# Mutations in a minibinder against a DUF1801 domain-containing protein

The target was a DUF1801 domain-containing protein from Alphaproteobacteria.

Target sequence: MATTTDIIGEALAGRPPAQRKRLQELRALIRRTAESCDEVSELEECLKWGQPSFVPKPKGIGSTVRIDARGDGVSVYFICTTGLVEHFRELYPGAFDFIGNREIHFSPEEDFPEAELSHCVALALTYHKRKKQVRSPE

Starting binder sequence: QQEEEDGEFSPDDRELMKVYGNPIKTFVKRFRKKYGRNPSEQTLRSFAMKMFDDPDVAEAGVKYLKQ

The predicted pose of the binder on its target:
């Protein structure tokens, strides 16, 4: 008998406990953020290369958010061609450790700046709709 | 009536393929020449991960090949 499977939960079960806890905290933040976005009717959870991924629905409303361990810490990943991380650097120049053009990194003991991070996630989850309404890049 | 648009190929996938698509297309062409068939999805994902270290690019490539 087939049952609904928590794909992300199963993928995380094999991770070291501290890392699993941090990734579950990010998952919870991403889920809460999606629930606060009226534009997002559903958040599809899946794996890309074994990495938890969050796809906003309806299709085409926004951009995928991905999380995984990196070193001893954890990271949130954004689609690099959106320019979102560049935008986040401008919005929050001191709030995050940005790596490259797609990643916000958190050290193992670092508290998540939840208001700022939720805003970044919301911008990703609504990216394509907002792009249609406003010219995004300068 | 239900349509398969560019299917599972999202606006993100389209933009990623504009930027990263040429090496993926070249890999598929060379694979076909050598083996007479398309690479499997896993083979394409592994190539894209090795080349770009970005699962989103890898998935875009796989979705493109399915077109």
């Amino acid at each position: 008998m087939a049952t609904t499977t928590d794909i992300i939960g199963e993928a995380l079960a094999g991770r070291p406990p501290a890392q699993r806890k941090r990734l579950q905290e990010l998952r919870a933040l991403i889920r809460r953020t999606a629930e606060s976005c009226d534009e997002v009717s559903e958040l599809e959870e899946c794996l890309k290369w074994g990495q938890p991924s969050f796809v906003p629905k309806p299709k085409g409303i926004g951009s995928t958010v991905r999380i995984d361990a990196r070193g001893d810490g954890v990271s949130v990943y954004f689609i690099c061609t959106t320019g979102l991380v560049e935008h986040f650097r401008e919005l929050y120049p001191g709030a995050f450790d940005f790596i490259g053009n797609r990643e916000i990194h958190f050290s193992p003991e670092e508290d998540f700046p939840e208001a700022e991070l939720s805003h970044c996630v919301a911008l990703a989850l609504t990216y394509h709709k907002r792009k249609k309404q406003v010219r995004s890049p300068e | 009536q239900q349509e398969e648009e560019d299917g599972e190929f999202s606006p993100d996938d389209r933009e990623l393929m504009k930027v990263y698509g040429n090496p993926i297309k070249t890999f598929v062409k060379r694979f076909r020449k050598k083996y007479g068939r398309n690479p499997s999805e896993q083979t394409l994902r592994s190539f894209a991960m090795k080349m770009f270290d970005d699962p989103d690019v890898a998935e875009a490539g796989v979705k493109y090949l399915k077109q």

All structures and outcomes described here come from computational predictions, and no affinity was measured.

## F52V+D53R+E59K

In the starting binder, F52 of helix 2 grazed target R102, loop residue D53 hydrogen-bonded to that arginine through its backbone, and E59 of helix 3 lay against target K48. The variant came out behind in the prediction and was discarded. It could not be placed reliably on the target. Two acids had become bases beside positively charged residues, so repulsion was plausible, although the smaller side chain at 52 may also have mattered.

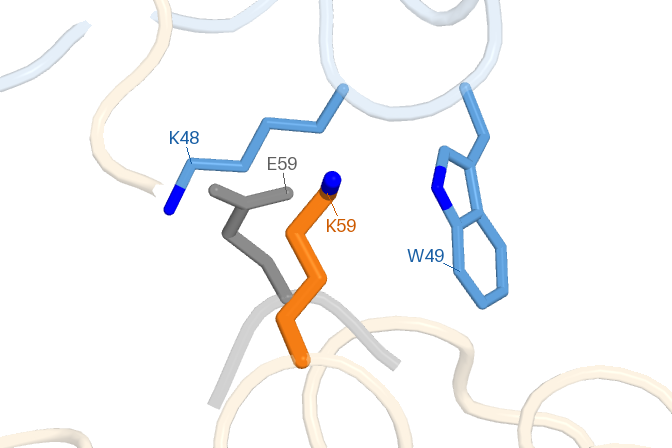
E59K near target K48 and W49, with the old side chain in gray, the new one in orange and target residues in blue. In every panel, a dashed line is a polar contact in that particular model; some don't hold up in repeat predictions, and the text doesn't count them.

## F9E+D54Q+D56Q

Binder loop residue F9 lightly touched target K59. D54, just before helix 3, formed salt bridges with target R66 and R102, while D56, within that helix, paired with target K48 and R66 and rested on I79. The calculation strongly disfavored these mutations, leaving the starting sequence in place. No dependable binding mode emerged. Glutamine is longer than aspartate and uncharged, so the pair of substitutions probably left this basic patch poorly complemented.

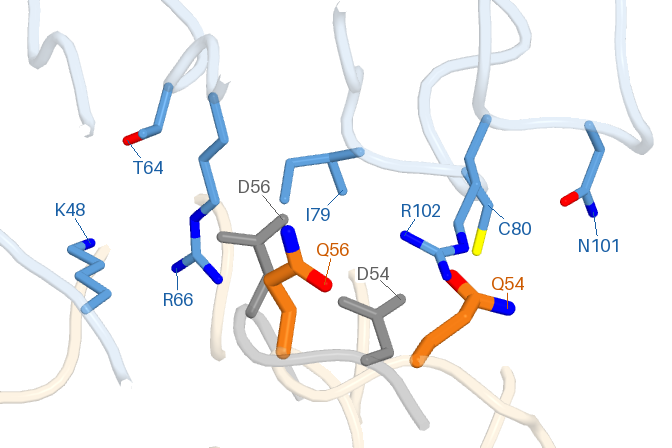
D54Q and D56Q with target K48, R66, I79 and R102.

## P11L+R45Y

P11, in binder helix 1, contacted target G60 and H128, and R45, in helix 2, leaned on target W49. This variant came out ahead and became the parent sequence. L11 packed against target H128 and Y45 against W49. Binder L16, E41 and P55 gained contacts with target T81, W49 and R102, respectively, whereas M49 and P55 left the tryptophan and G7 lost its backbone hydrogen bond to target K59. Leucine suits a helix and tyrosine offers an aromatic face to tryptophan, so either could have helped.

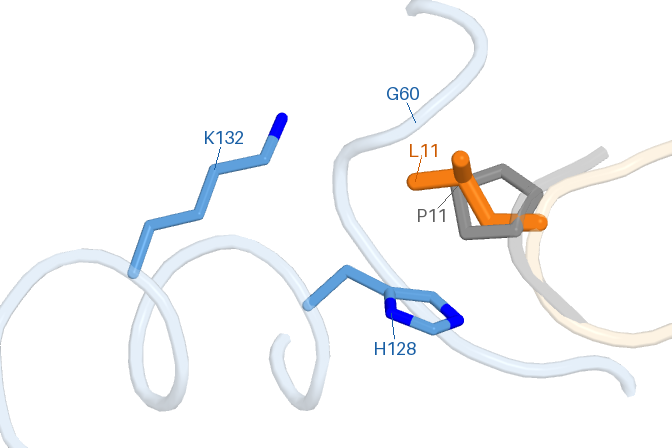
P11L beside target G60, H128 and K132.

## D54G+P55D

Binder D54 and P55, where the loop enters helix 3, both packed against target R102, and D54 also made a salt bridge with it. The prediction put the variant far behind the parent sequence, which was retained. The modelled complex was too uncertain to assign contacts. Replacing the rigid Asp-Pro pair with Gly-Asp may have loosened the start of the helix, even though a negative charge remained nearby.

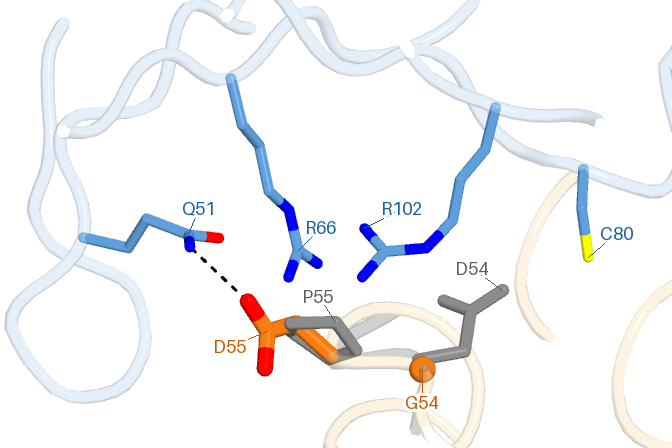
D54G and P55D with target Q51, R66, C80 and R102.

## E8D+D54Y

E8, in the binder's N-terminal loop, brushed target K59, and D54 was still paired with target R102. The variant was disfavored and not kept. D8 remained peripheral, while Y54 packed on target C80 and R102 and hydrogen-bonded to the C80 backbone. Binder G7 recovered its bond to target K59 and E15 reached T81, but V19 lost target T81 and P55 lost R102. The bulky ring may have made its contacts at the expense of neighboring ones.

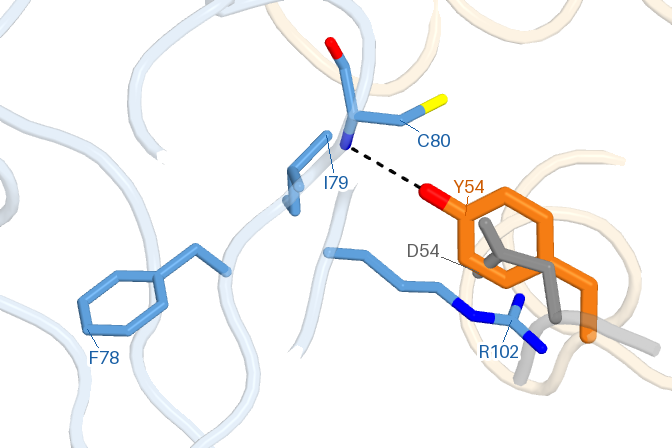
D54Y among target F78, I79, C80 and R102.

## L11M+E59R

Binder L11 rested on target H128, and E59 on target K48. With both mutated, the design fell far behind in the prediction, and the parent sequence stood. No reliable pose was found. An arginine facing target K48 and R66 would be expected to repel them, echoing the earlier lysine at this position, but the effect of the more flexible methionine was not separated.

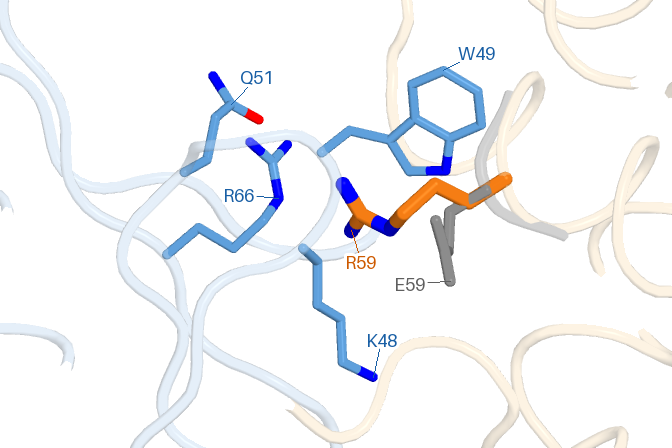
E59R with target K48, W49, Q51 and R66.

## Q42K+D53G

Q42, in binder helix 2, lay against target W49, whereas D53 no longer had a consistent target partner. The calculation favored this variant, and both mutations were carried forward. K42 only skimmed the tryptophan and G53 had no stable contact, so the interface did not explain the gain. Glycine may have eased the turn between helices 2 and 3.

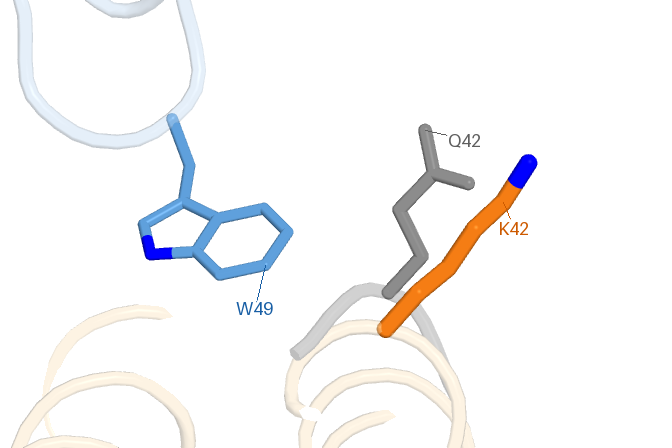
Q42K beside target W49.

## E15D+D54N

E15, in binder helix 1, was marginally in contact with target T81 and K131, while D54 retained its salt bridge to target R102. The pair came out ahead and entered the parent sequence. D15 lightly touched target T81, H128 and K131, and N54 grazed target C80 and R102. Binder D12 gained a hydrogen bond to the backbone of target T64 but stopped packing on H128. The charge at 54 thus appeared dispensable, perhaps because asparagine preserved the size and loop geometry of aspartate.

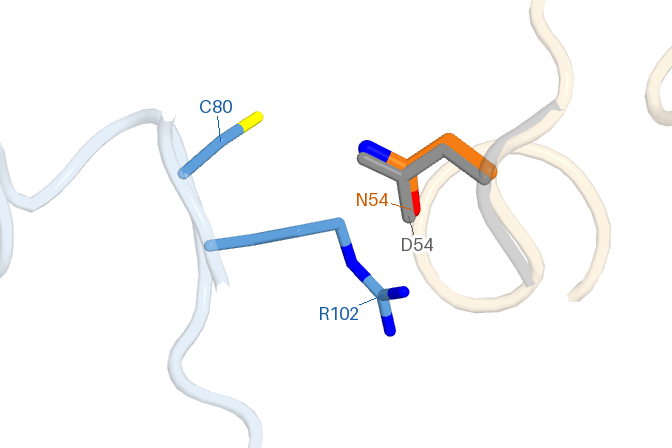
D54N next to target C80 and R102.

## L16V+Y20K+K42I

Along binder helix 1, L16 packed on target I79 and T81, and Y20 on target C80. K42 sat at the edge of target W49. The triple mutant was heavily disfavored and was dropped. Its position on the target was uncertain. Shortening the leucine and exchanging an aromatic ring for a charge probably disrupted packing over target residues 79–81, though the mutation at 42 could have contributed.

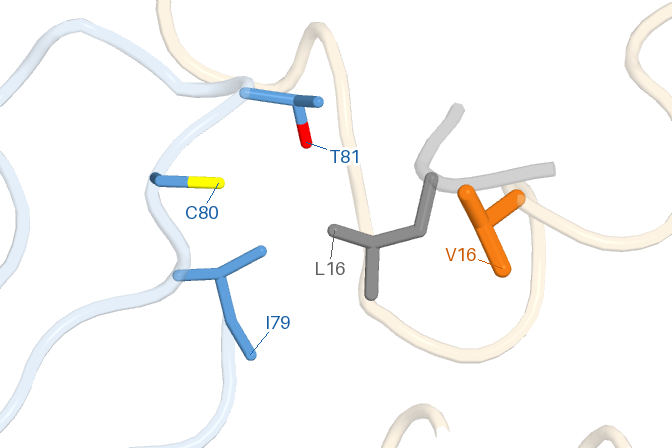
L16V with target I79, C80 and T81.

## L11A+D15F

In the parent sequence, L11 now contacted both target G60 and H128, and D15, one helical turn away, brushed target T81, H128 and K131. This variant came out far behind, so neither mutation was adopted. It yielded no trustworthy complex. Alanine may have been too small to fill the leucine's place, and phenylalanine may have been ill suited to the polar surface around target K131.

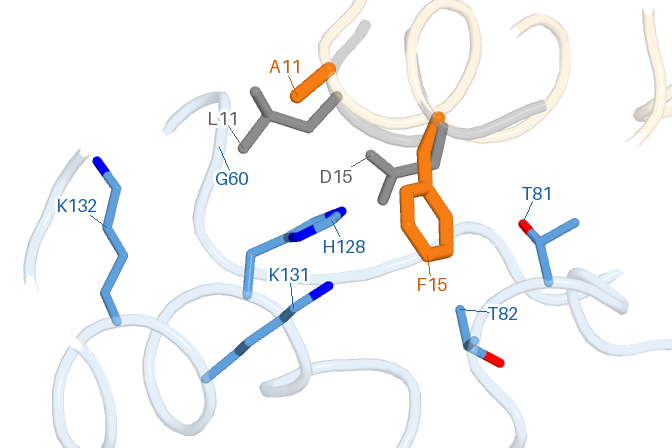
L11A and D15F with target G60, T81, H128 and K131.

## K42E+P55G+E59D

Binder K42 grazed target W49, P55 packed on target R102, and E59 now formed salt bridges with target K48 and R66. The calculation disfavored the combination by a wide margin, and the parent sequence was unchanged. The binder shifted on the target: E42 had no lasting contact, G55 just reached target R66, and D59 lay on target W49 without either salt bridge. Aspartate may have been too short despite its charge, and glycine may have destabilized the start of helix 3.

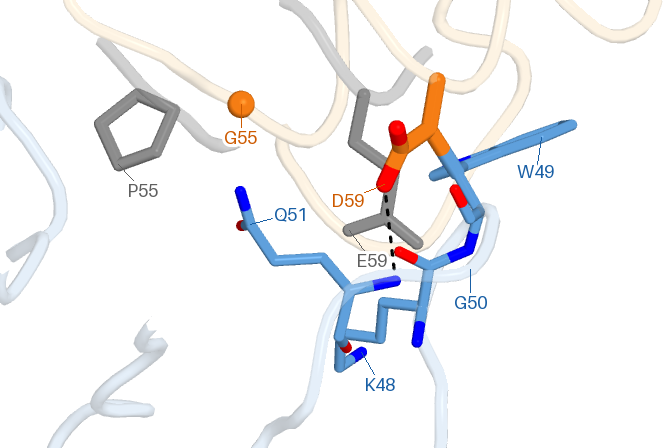
P55G and E59D with target K48, W49, G50 and Q51.

## Q1N+E5Y+E41D

At the binder's N-terminus, Q1 had no regular target contact and E5 lightly touched target L47. E41, in helix 2, was at the fringe of target W49. The prediction placed this variant ahead, making it the new parent sequence. N1 remained uninvolved, Y5 hydrogen-bonded to target E44, and both D41 and binder E59 packed on target W49. Replacing an acid with a hydrogen-bond donor near target E44 was a plausible benefit, as was closer packing around the tryptophan.

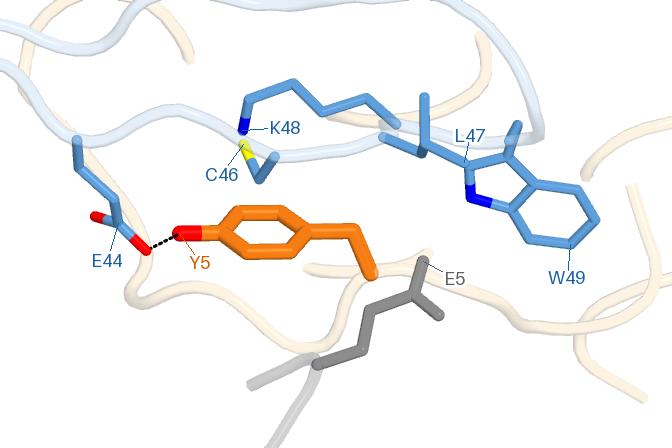
E5Y with target E44, C46, L47, K48 and W49.

## E4S+D41I+V62W

Binder loop residue E4 skimmed target W49, against which D41 and helix 3 residue V62 both packed. The variant came out behind and was set aside. S4 contacted target C46 and made backbone hydrogen bonds with L47 and K48. I41 stayed on target W49, which also gained packing from binder P55 and a backbone hydrogen bond with Y5. However, W62 had no persistent contact, E59 left the tryptophan, and D56 lost a salt bridge to target R102. The large ring at 62 may not have fitted where valine had.

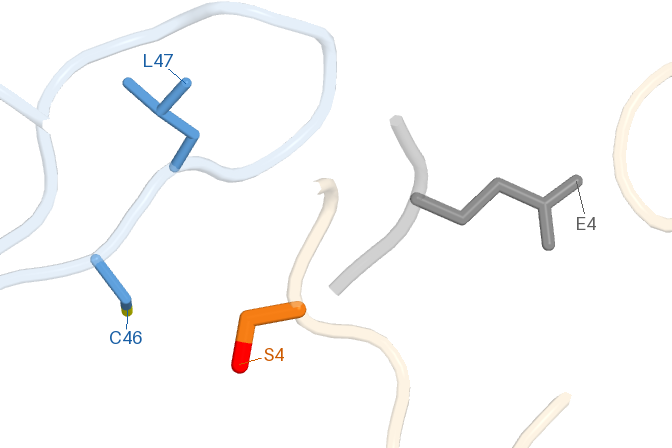
E4S beside target C46 and L47.

## K42T+Y45S

Both binder residues lay in helix 2 near target W49, K42 touching it lightly and Y45 packing against it. The calculation strongly disfavored the variant, and it was not carried forward. S45 still reached the tryptophan, but T42 had no steady partner, binder D41 lost target W49, and L11 lost target G60. Serine offers much less surface than tyrosine, and both new residues are relatively poor helix formers, which may have compounded the loss.

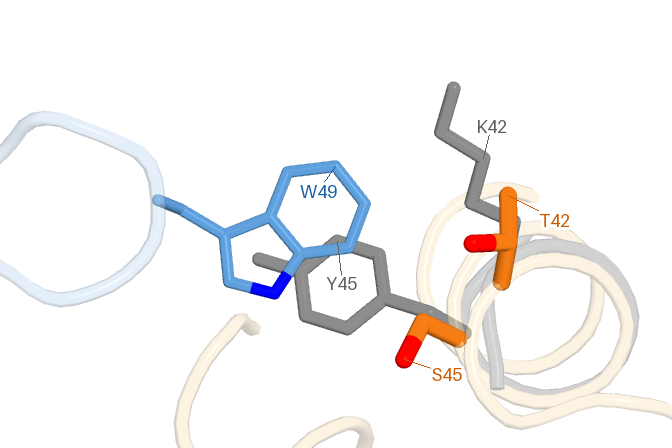
K42T and Y45S with target W49.

## Y5F+N54Q

Binder Y5 was hydrogen-bonded to target E44, and N54 lay loosely against target C80 and R102. These chemically conservative mutations left the design far behind the parent sequence, which was kept. No convincing pose remained. Phenylalanine lacks the hydroxyl that could bond to glutamate, and glutamine may have been too long for the loop, but their individual effects were unresolved.

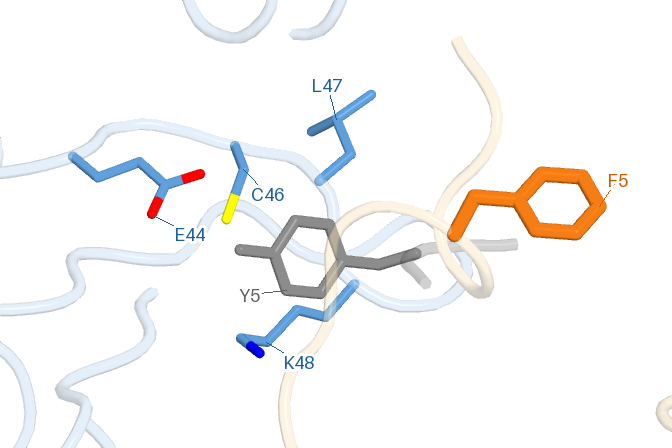
Y5F with target E44, C46, L47 and K48.

## N54Y+E59K

Binder N54 made only slight contact with target C80 and R102, whereas E59 packed on target K48 and W49 and formed salt bridges with K48 and R66. This variant was strongly disfavored and was discarded. Its binding mode could not be established. Tyrosine at 54 had previously been compatible with a defined pose, in a different background, so charge reversal at 59 was the likelier cause of that loss.

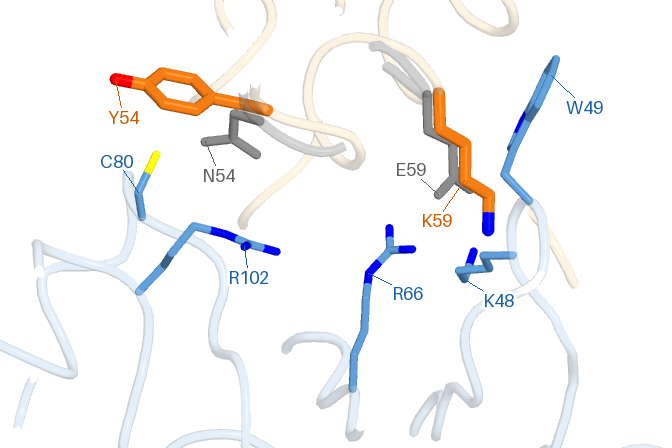
N54Y and E59K with target K48, W49, R66, C80 and R102.

## K42D+Y45W

Binder K42 bordered target W49, and Y45 rested on it. The variant came out behind in the prediction, leaving the parent sequence in place. D42 and W45 made much the same contacts as their predecessors, so these did not account for the decline. The larger ring might have fitted less well, or an aspartate beside binder D41 might have destabilized helix 2.

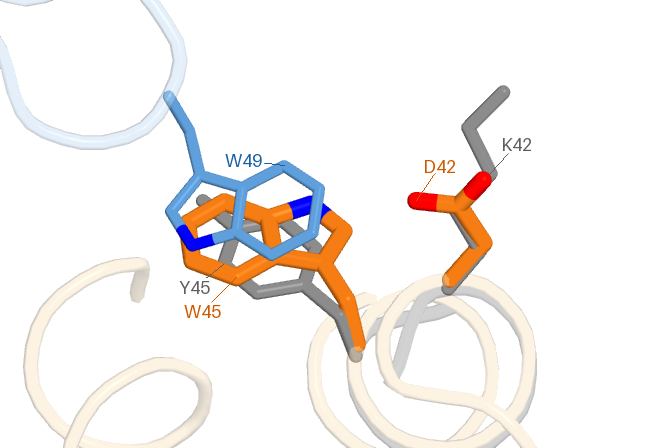
K42D and Y45W with target W49.

## Final design and target preferences

The best design carried Q1N+E5Y+P11L+E15D+E41D+Q42K+R45Y+D53G+D54N. It came out far ahead of the starting binder, with a confidently predicted interface.

Final binder sequence: NQEEYDGEFSLDDRDLMKVYGNPIKTFVKRFRKKYGRNPSDKTLYSFAMKMFGNPDVAEAGVKYLKQ

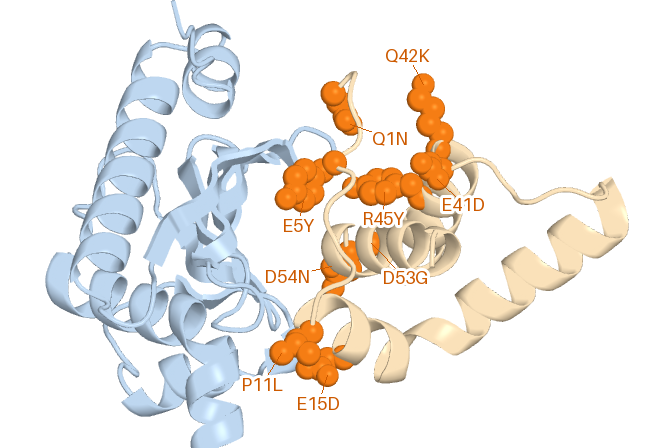
The final complex, with the target in pale blue, the binder in pale orange and side chains that differ from the start as orange spheres.

Because mutations were always combined, the preferences at individual positions were inferred. Along binder helix 1, the predictions favored L11 against target G60 and H128, and L16, V19 and Y20 over target I79, C80 and T81. D12, never mutated, hydrogen-bonded to target S63, H128 and the T64 backbone. Binder E8 and D15 formed salt bridges with target K59 and K131, respectively, and Y5 supplied a hydrogen bond to target E44.

In helix 3, the predictions favored acids facing the target's basic patch, with D56 paired to R66 and R102, and the longer E59 to K48 and R66. Binder K63 remained near target K48, an untested like-charge pairing. The compact G53-N54-P55 segment was preferred leading into this helix, with the proline on target R102. Target W49 was best served by binder D41, Y45, E59 and V62, with lysine nearby at 42.

The calculation disfavored variants with a positive or shortened side chain at binder position 59, a neutral one at 56, glycine or longer residues at 54, or no proline at 55. The same held for those that reduced the packing at 11, 16, 20 or 45, removed the hydroxyl at 5, or placed larger aromatic rings at 15, 45 or 62.